# Minibinder design against a dTDP-4-dehydrorhamnose 3,5-epimerase family protein

The target is a dTDP-4-dehydrorhamnose 3,5-epimerase family protein from Lactobacillales.

Target sequence: AEGKLQNNVSFSRKNVLRGLHAEPWDKYTSVADNGKVLGTWVDLREGETFGNIYQTVIDASKGIFVPRGVANGFQVLSDTVSYSYLVNDYWALELKPKYAFVNYSDPELGIEWENLEEAEVSEADKHHPLLKDVKPLKKEDLE

Starting binder: MEKVSKEEKEKIIKEKFIVIPDDPVKSVEILEAVKKNGKYFVRIEVKRKDGRKVEFDPEININ

Predicted complex (target, then binder):
Amino acid sequence: AEGKLQNNVSFSRKNVLRGLHAEPWDKYTSVADNGKVLGTWVDLREGETFGNIYQTVIDASKGIFVPRGVANGFQVLSDTVSYSYLVNDYWALELKPKYAFVNYSDPELGIEWENLEEAEVSEADKHHPLLKDVKPLKKEDLE
Amino acid sequence: MEKVSKEEKEKIIKEKFIVIPDDPVKSVEILEAVKKNGKYFVRIEVKRKDGRKVEFDPEININ
Repeated sequence: AEGKLQNNVSFSRKNVLRGLHAEPWDKYTSVADNGKVLGTWVDLREGETFGNIYQTVIDASKGIFVPRGVANGFQVLSDTVSYSYLVNDYWALELKPKYAFVNYSDPELGIEWENLEEAEVSEADKHHPLLKDVKPLKKEDLE
Repeated sequence: MEKVSKEEKEKIIKEKFIVIPDDPVKSVEILEAVKKNGKYFVRIEVKRKDGRKVEFDPEININ
């Protein structure tokens, strides 16, 4: 194993909202500058926790371990933010792509975003399935 | 660069390394840590309940 980490950084302006994306690898997500986001996570793993939601504000003083199969999203609260996630590169090389997505605005989720009226959302993120239409991620697909 | 005490390592894990509920984490260990210019530079090992280990090397603001 190489043990080398991949750091993926995106730059976004206030009210940009991204998500919700579940990837088949573990990652550590954080803010890489003096920015601030409302982080949001929705569990898409098959089982009793499917659909569970966690939200917290993060800045550069803390970060979040996001297990594979948990969908990740955020809304930018500061004027700008550099949002980072670290993945172990040997995990990325061996994993089959078992991505899942869920719609940020699904009324059954009832996610309380900071500012939906001014949210800037990509076309792709507007069209993710509602939770009822998401196929829960099986344990064997996340191994 | 300054050493990070055992008590500081415990606070980093408790307060700065957030694990979402219902997660697959068995334990978190700081393998190395130093502090400089208001930041912690850490190497963190996460042991999963399934026996796998992952490592990250984040920089985390002290305040």

All structures and binding outcomes here are computed predictions, not measurements.

## The first and fourth strands

Trial 1 swaps Phe17 to Trp in the binder's first strand, and the calculation strongly disfavors it. Phe17 lies against the target's Tyr28 and Phe65, whereas the Trp variant cannot be placed on the target with any certainty. The larger indole ring may simply not fit here. The starting design remains the current lead.

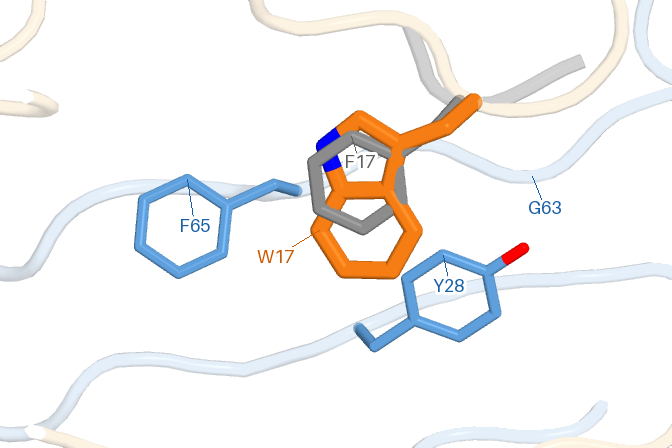
Phe17 to Trp near the target's Tyr28, Gly63 and Phe65, with the old side chain in gray, the new one in orange and target residues in blue. These views use one predicted model apiece and draw its polar contacts as dashes; the text goes by what most predictions agree on, which may be fewer bonds.

Trial 2 combines Val54 to Leu, in the fourth strand, with Asp57 to Glu, in the following loop. The pair comes out ahead in the prediction and becomes the current lead. Val54 only grazes the target's Asp26 and Phe65, while the longer Leu rests against both. Glu57, like the Asp before it, hardly reaches the target. Better filling beside Phe65 is a plausible explanation, though this trial alone cannot separate the swaps.

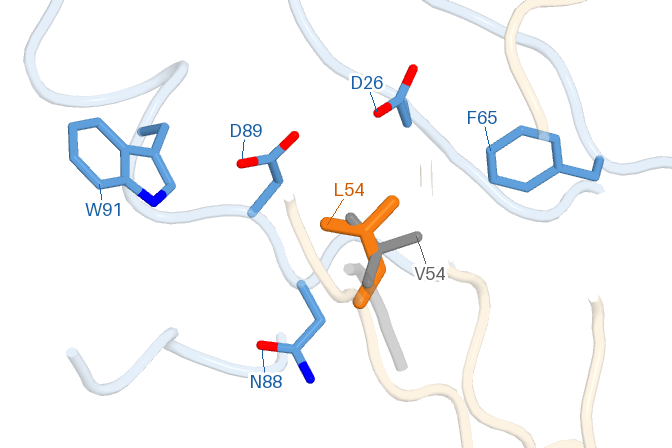
Val54 to Leu beside the target's Asp26, Phe65 and Asn88.

Trial 3, Phe17 to Ile, is predicted to bind much better and is carried forward. Ile gives up the ring's packing against the target's Tyr28 and Phe65 and only brushes Tyr28 and Gly63. Further along the binder, Pro21 gains contact with the target's Pro67 and Val70, and Asp23 forms a salt bridge with the target's Arg45. Taken with the Trp result, this suggests that a compact, strand-friendly side chain lets the whole segment sit better than an aromatic one does.

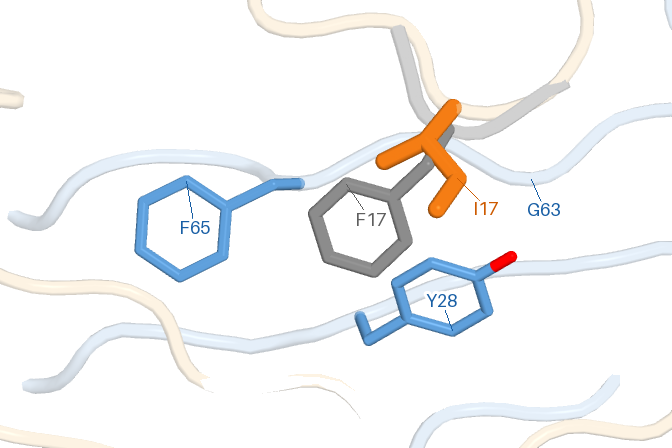
Phe17 to Ile with the target's Tyr28, Gly63 and Phe65.

## Polar positions at the edges of the interface

In trial 4, Arg52 to Gln together with Glu57 to Arg scores below the current lead and is dropped. Arg52, in the fourth strand, contacts the target's Arg68, Trp91 and Glu143. Gln removes the like-charge pairing with Arg68 but keeps only the Trp91 contact, and the new Arg57 reaches the target's Leu5. Relieving an apparent repulsion is not enough here, although either swap could be behind the loss.

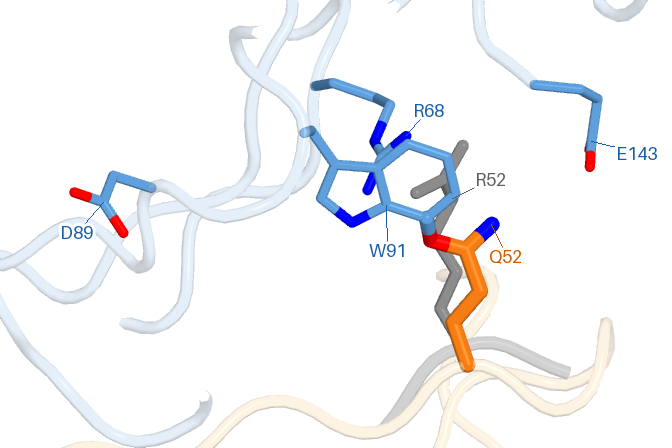
Arg52 to Gln near the target's Arg68, Trp91 and Glu143.

Trial 5 changes Lys16 to Ser in the first helix, and it falls far behind in the prediction. Ser keeps both the hydrogen bond to the backbone of the target's Ser61 and the backbone pairing with Gly63, so the local contacts do not explain the drop. Further along, the binder's Val19 leaves the target's Phe65, and Pro21 leaves Pro67 and Val70, which may reflect a shift of the whole strand. Lys16 stays.

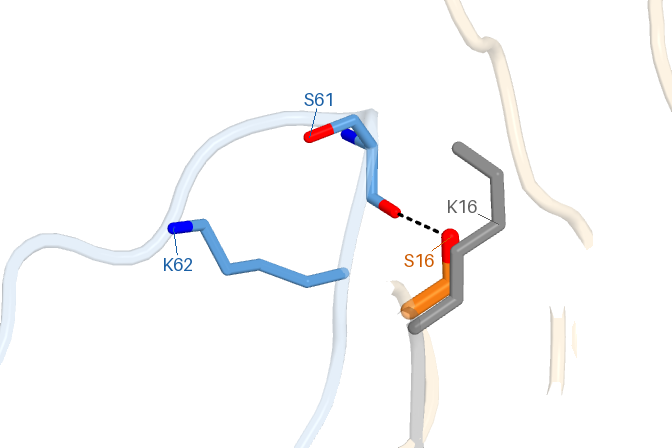
Lys16 to Ser next to the target's Ser61 and Lys62.

Trial 6, Glu55 to Tyr, scores level with the current lead and is not kept. This fourth-strand residue hydrogen bonds to the target's Asn88 through its own backbone, which Tyr does just as well. The side chain appears to contribute little.

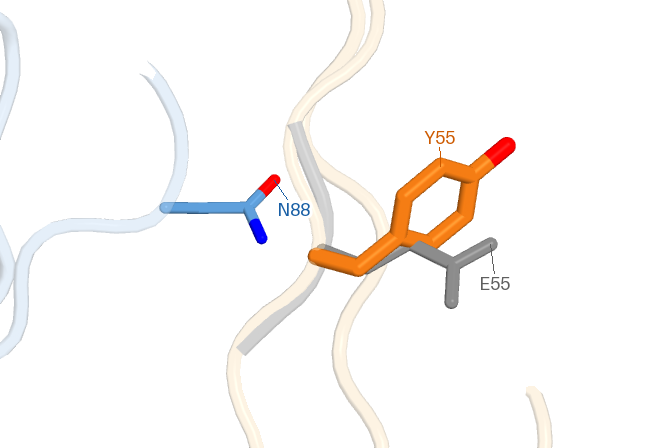
Glu55 to Tyr beside the target's Asn88.

Trial 7 makes two swaps, Arg48 to Gly and Arg52 to Ser, and the variant is predicted to bind far worse. In the current lead, Arg48 of the third strand forms a salt bridge with the target's Asp26, and both arginines lie against the target's Arg68 despite sharing its charge. Without them, the model finds no reliable binding arrangement. Losing the salt bridge and the long side chains could account for this, and Gly may also weaken the strand. Both arginines are retained.

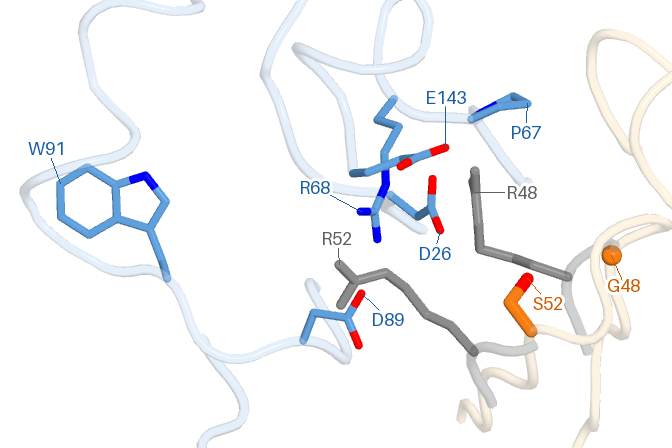
Arg48 to Gly and Arg52 to Ser near the target's Asp26, Arg68, Trp91 and Glu143.

## The loop by the target's Pro67 and the strand by its Asn88

Trial 8 swaps Ile20 to Pro in the loop after the first strand. It scores far below the current lead and is discarded. Pro keeps Ile's contact with the target's Tyr54 and even adds Ile64, but the binder's Val19 loses the target's Phe65, and Pro21 loses Pro67 and Val70. Proline restricts the backbone, and two in a row probably force an unsuitable path on this loop.

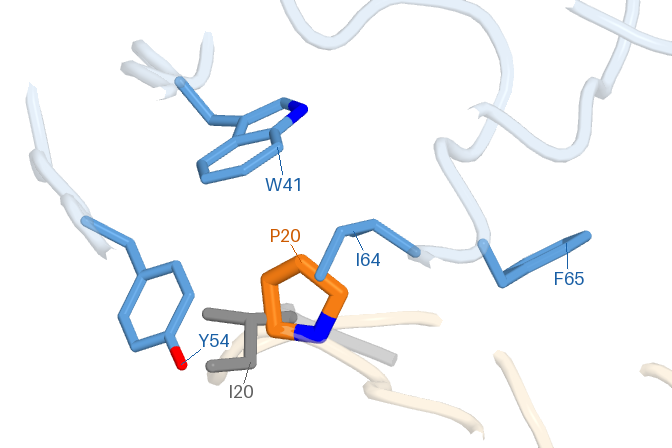
Ile20 to Pro among the target's Trp41, Tyr54, Ile64 and Phe65.

With Phe56 to Tyr, trial 9 leaves the prediction essentially unchanged, so Phe stays. This fourth-strand ring sits among the target's Lys27, Tyr28, Phe65, Leu86, Val87 and Asn88. Tyr adds a hydrogen bond to Asn88 and touches Leu5, but loses Lys27 and Val87. Either ring seems to serve the largely hydrophobic patch.

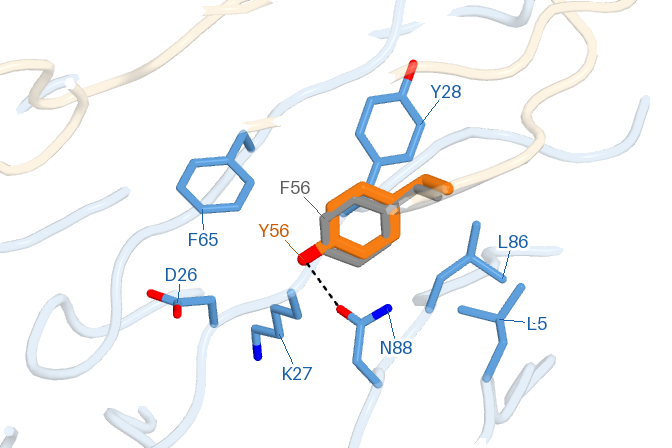
Phe56 to Tyr with the target's Tyr28, Phe65, Leu86 and Asn88.

Trial 10, Pro21 to Ala, is favored by the calculation and becomes the current lead. Pro21 touches the target's Tyr54, Pro67 and Val70, and Ala keeps only Pro67. However, the binder's neighboring Ile20 now rests on the target's Ile64 and makes a backbone hydrogen bond with Phe65. A small, less rigid residue probably lets Ile20 settle, extending the pairing between binder and target strands.

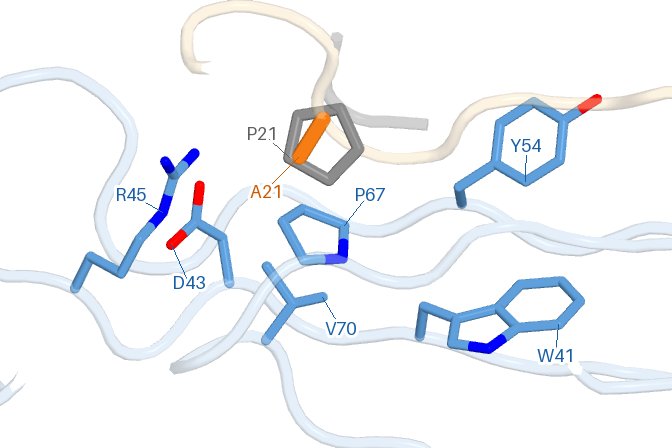
Pro21 to Ala near the target's Tyr54, Pro67 and Val70.

Trial 11 pairs Leu54 to Tyr with Pro58 to Trp, and the result is heavily disfavored by the calculation. Locally, both look productive. The binder's Tyr54 adds hydrogen bonds to the target's Asp26 and Arg68, and Trp58, in the loop after the fourth strand, spreads from the target's Tyr28 to Ser30, Lys62 and Gly63. Yet the binder's Lys16 loses its hydrogen bond to the target's Ser61, Ile44 leaves Tyr28, and Arg48 leaves Arg68. One or both rings may be displacing established contacts, and neither is kept.

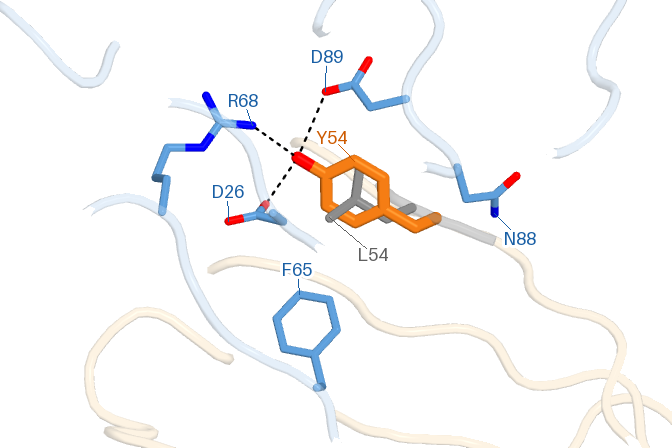
Leu54 to Tyr beside the target's Asp26, Phe65 and Arg68.

Trial 12 brings Ile20 to Val and Asp23 to Met, which together come out behind in the prediction and are dropped. Val preserves Ile's contacts with the target's Trp41, Tyr54 and Ile64, keeps the backbone bond to Phe65, and adds Val66. Met escapes the like charge of the target's Asp43 but gives up the salt bridge with Arg45, which it only skims. The lost charge pair is a reasonable suspect, though neither swap is tested alone.

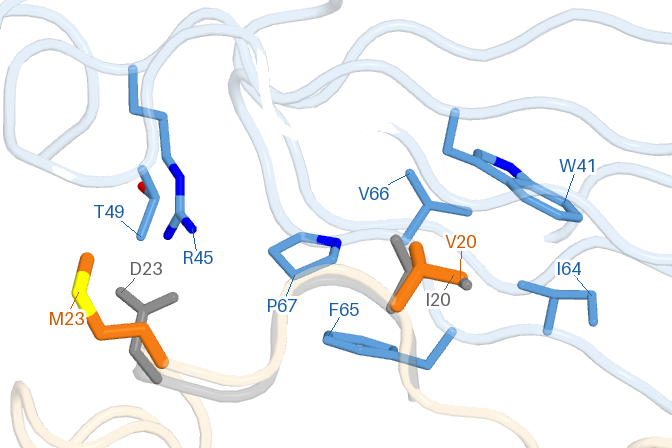
Ile20 to Val and Asp23 to Met near the target's Trp41, Arg45, Ile64 and Phe65.

## The sheet over the target's Phe65

Trial 13, Val46 to Ile, is predicted to bind about as well as the current lead, and Val stays. Both residues reach from the third strand to the target's Phe65. The extra carbon finds no new partner, so this position seems to accept either branched side chain.

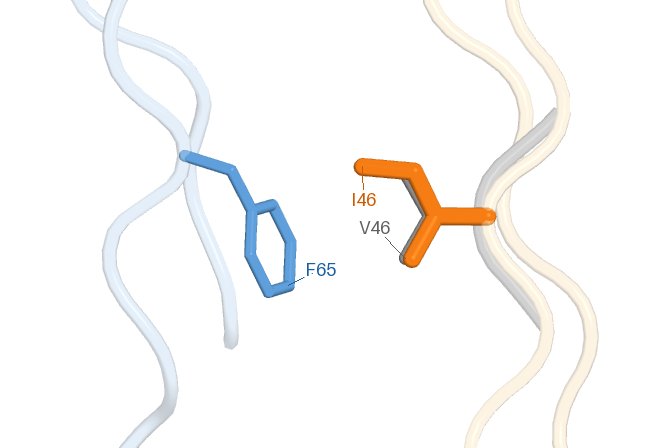
Val46 to Ile against the target's Phe65.

Trial 14 tries Glu55 to Tyr on the lead that now carries Ala21, and the calculation has no real preference. The backbone hydrogen bond to the target's Asn88 persists, as in trial 6, and the ring adds no packing. Glu55 is retained.

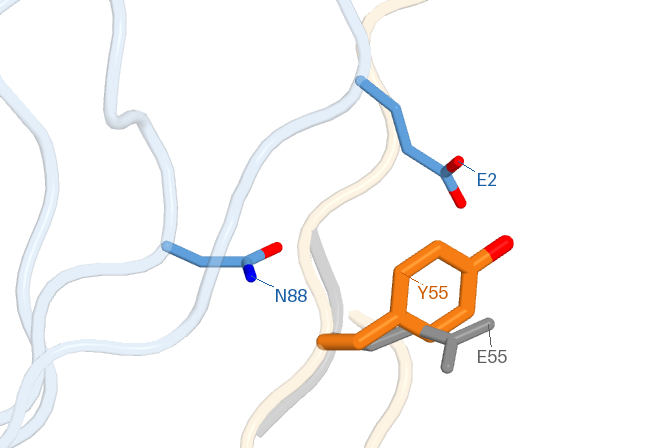
Glu55 to Tyr with the target's Glu2 and Asn88.

In trial 15, Val46 to Ile plus Leu54 to Val is predicted to bind worse and is set aside. Ile46 still meets the target's Phe65, but Val54 makes only glancing contact with Asp26, Phe65 and Asn88, all of which Leu packs against. Because Val46 to Ile alone is neutral on this same lead, the loss points to position 54. That also supports Leu54 as a contributor to the gain in trial 2.

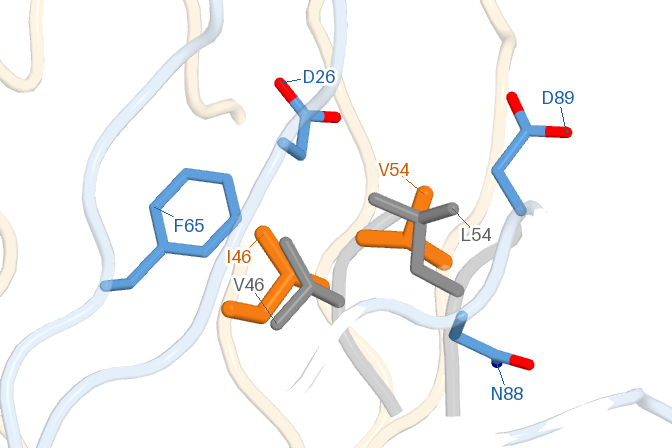
Val46 to Ile and Leu54 to Val around the target's Asp26, Phe65 and Asn88.

## The helix end, the loops and the patch by the target's Tyr28

Trial 16 swaps Lys16 to Asn and Ile17 to Lys, and it scores well below the current lead, by a large margin. These residues lead into the strand pairing, with Lys16 bonded to the target's Ser61 and Gly63, and Ile17 just reaching Tyr28 and Gly63. The variant has no dependable modelled position on the target, so its contacts cannot be compared. Earlier single swaps show that both positions are sensitive, and either change could be responsible. Neither is adopted.

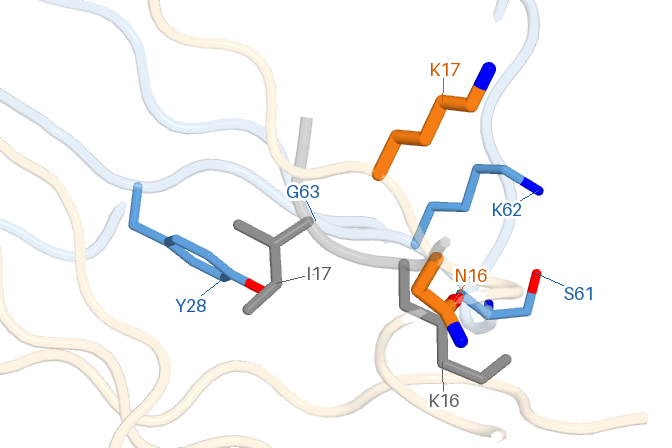
Lys16 to Asn and Ile17 to Lys, laid onto the earlier design's pose, near the target's Tyr28, Ser61, Lys62 and Gly63.

Trial 17, Ile20 to Phe with Pro58 to Val, lands far behind in the prediction and is not carried forward. Phe keeps the target's Trp41, Tyr54 and Ile64 and also reaches Val66, Pro67 and Val70, but the backbone hydrogen bond with Phe65 disappears. Val58 touches the target's Tyr28 just as Pro does. The ring may be prying the strands apart, though losing Pro58 could also matter by loosening its loop.

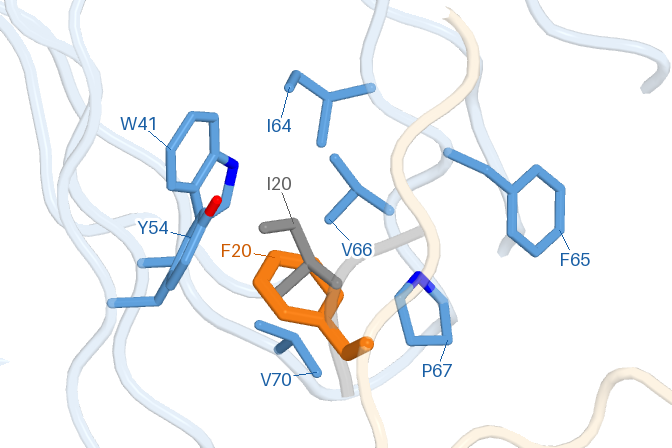
Ile20 to Phe among the target's Trp41, Tyr54, Ile64, Phe65 and Pro67.

Trial 18 applies Phe56 to Tyr to the Ala21 lead, and the two designs score about the same. Tyr holds on to the target's Tyr28, Phe65 and Leu86, but loses Lys27, Val87 and Asn88, and the hydrogen bond from trial 9 does not recur. The contacts shared by both rings are probably the important ones. Phe56 remains.

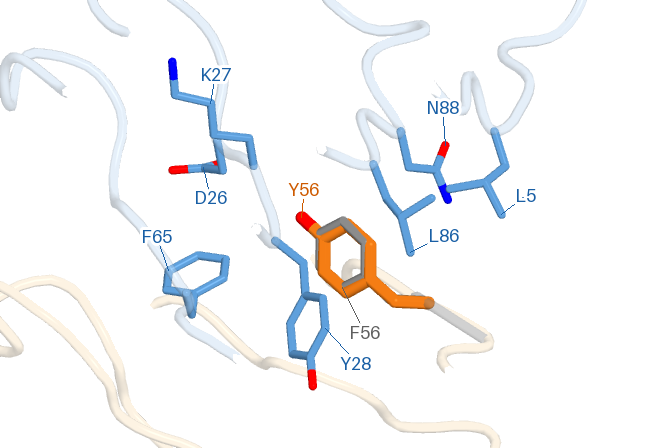
Phe56 to Tyr near the target's Lys27, Tyr28, Phe65 and Leu86.

Trial 19 changes Ala21 to Trp, which the calculation disfavors, so Ala stays. Where Ala touches only the target's Pro67, Trp also covers Trp41, Tyr54, Ile64, Val66 and Val70. Meanwhile, the binder's Ile20 loses the target's Trp41 and Ile64, along with its backbone bond to Phe65. Trp appears to take over its neighbor's space at the expense of strand pairing, which fits the preference for Ala over Pro.

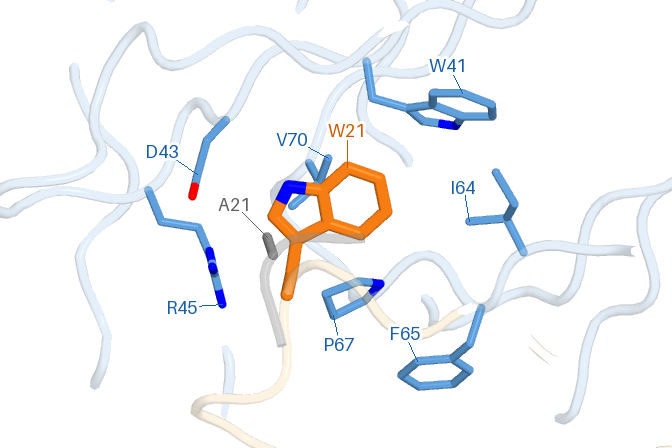
Ala21 to Trp near the target's Trp41, Ile64, Pro67 and Val70.

## The complete interface

The best design overall is the lead from trial 10, carrying Phe17 to Ile, Pro21 to Ala, Val54 to Leu and Asp57 to Glu. It is predicted to bind far better than the starting design, and its interface is modelled with confidence.

Final binder: MEKVSKEEKEKIIKEKIIVIADDPVKSVEILEAVKKNGKYFVRIEVKRKDGRKLEFEPEININ

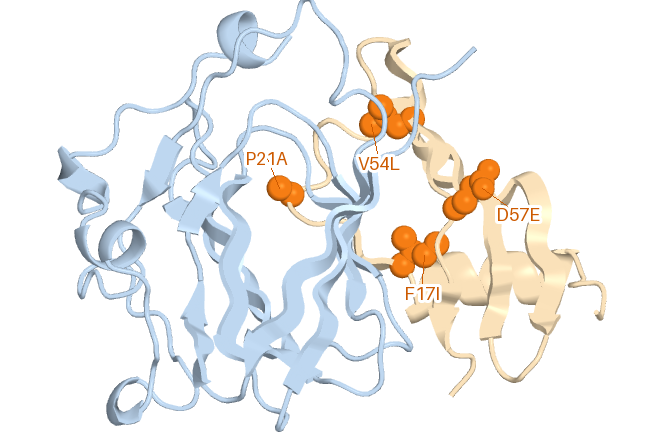
The whole final complex, with the target in pale blue, the binder in pale orange and the side chains that differ from the start as orange spheres.

## What this target wants from a binder

The predictions favor a binder that pairs backbone to backbone with the target's Gly63 and Phe65, here through Lys16, Ile18 and Ile20. Along that stretch of the binder, they prefer Lys to Ser at 16, a compact Ile at 17, Ile at 20 to meet the target's Trp41, Tyr54 and Ile64, and a small Ala at 21.

They also favor hydrophobic cover over the target's Phe65 and Tyr28. On the binder, that means Leu rather than Val at 54, Phe or Tyr at 56, and Val or Ile at 46, while position 55 accepts either Glu or Tyr. At the edges, the better-scoring designs keep the binder's Asp23 paired with the target's Arg45, Arg48 paired with Asp26, and Arg52 against Arg68, despite nearby like charges. Pro58 is also worth keeping, although these last four positions are changed only in combination with others.

The calculations argue against Trp at binder positions 17 and 21, Pro at 20, and stripping out both arginines. Large rings at 20, 54 or 58 also appear only in disfavored pairs of swaps. On this surface, the predictions favor side chains that leave the strand pairing intact over those that simply touch more of the target.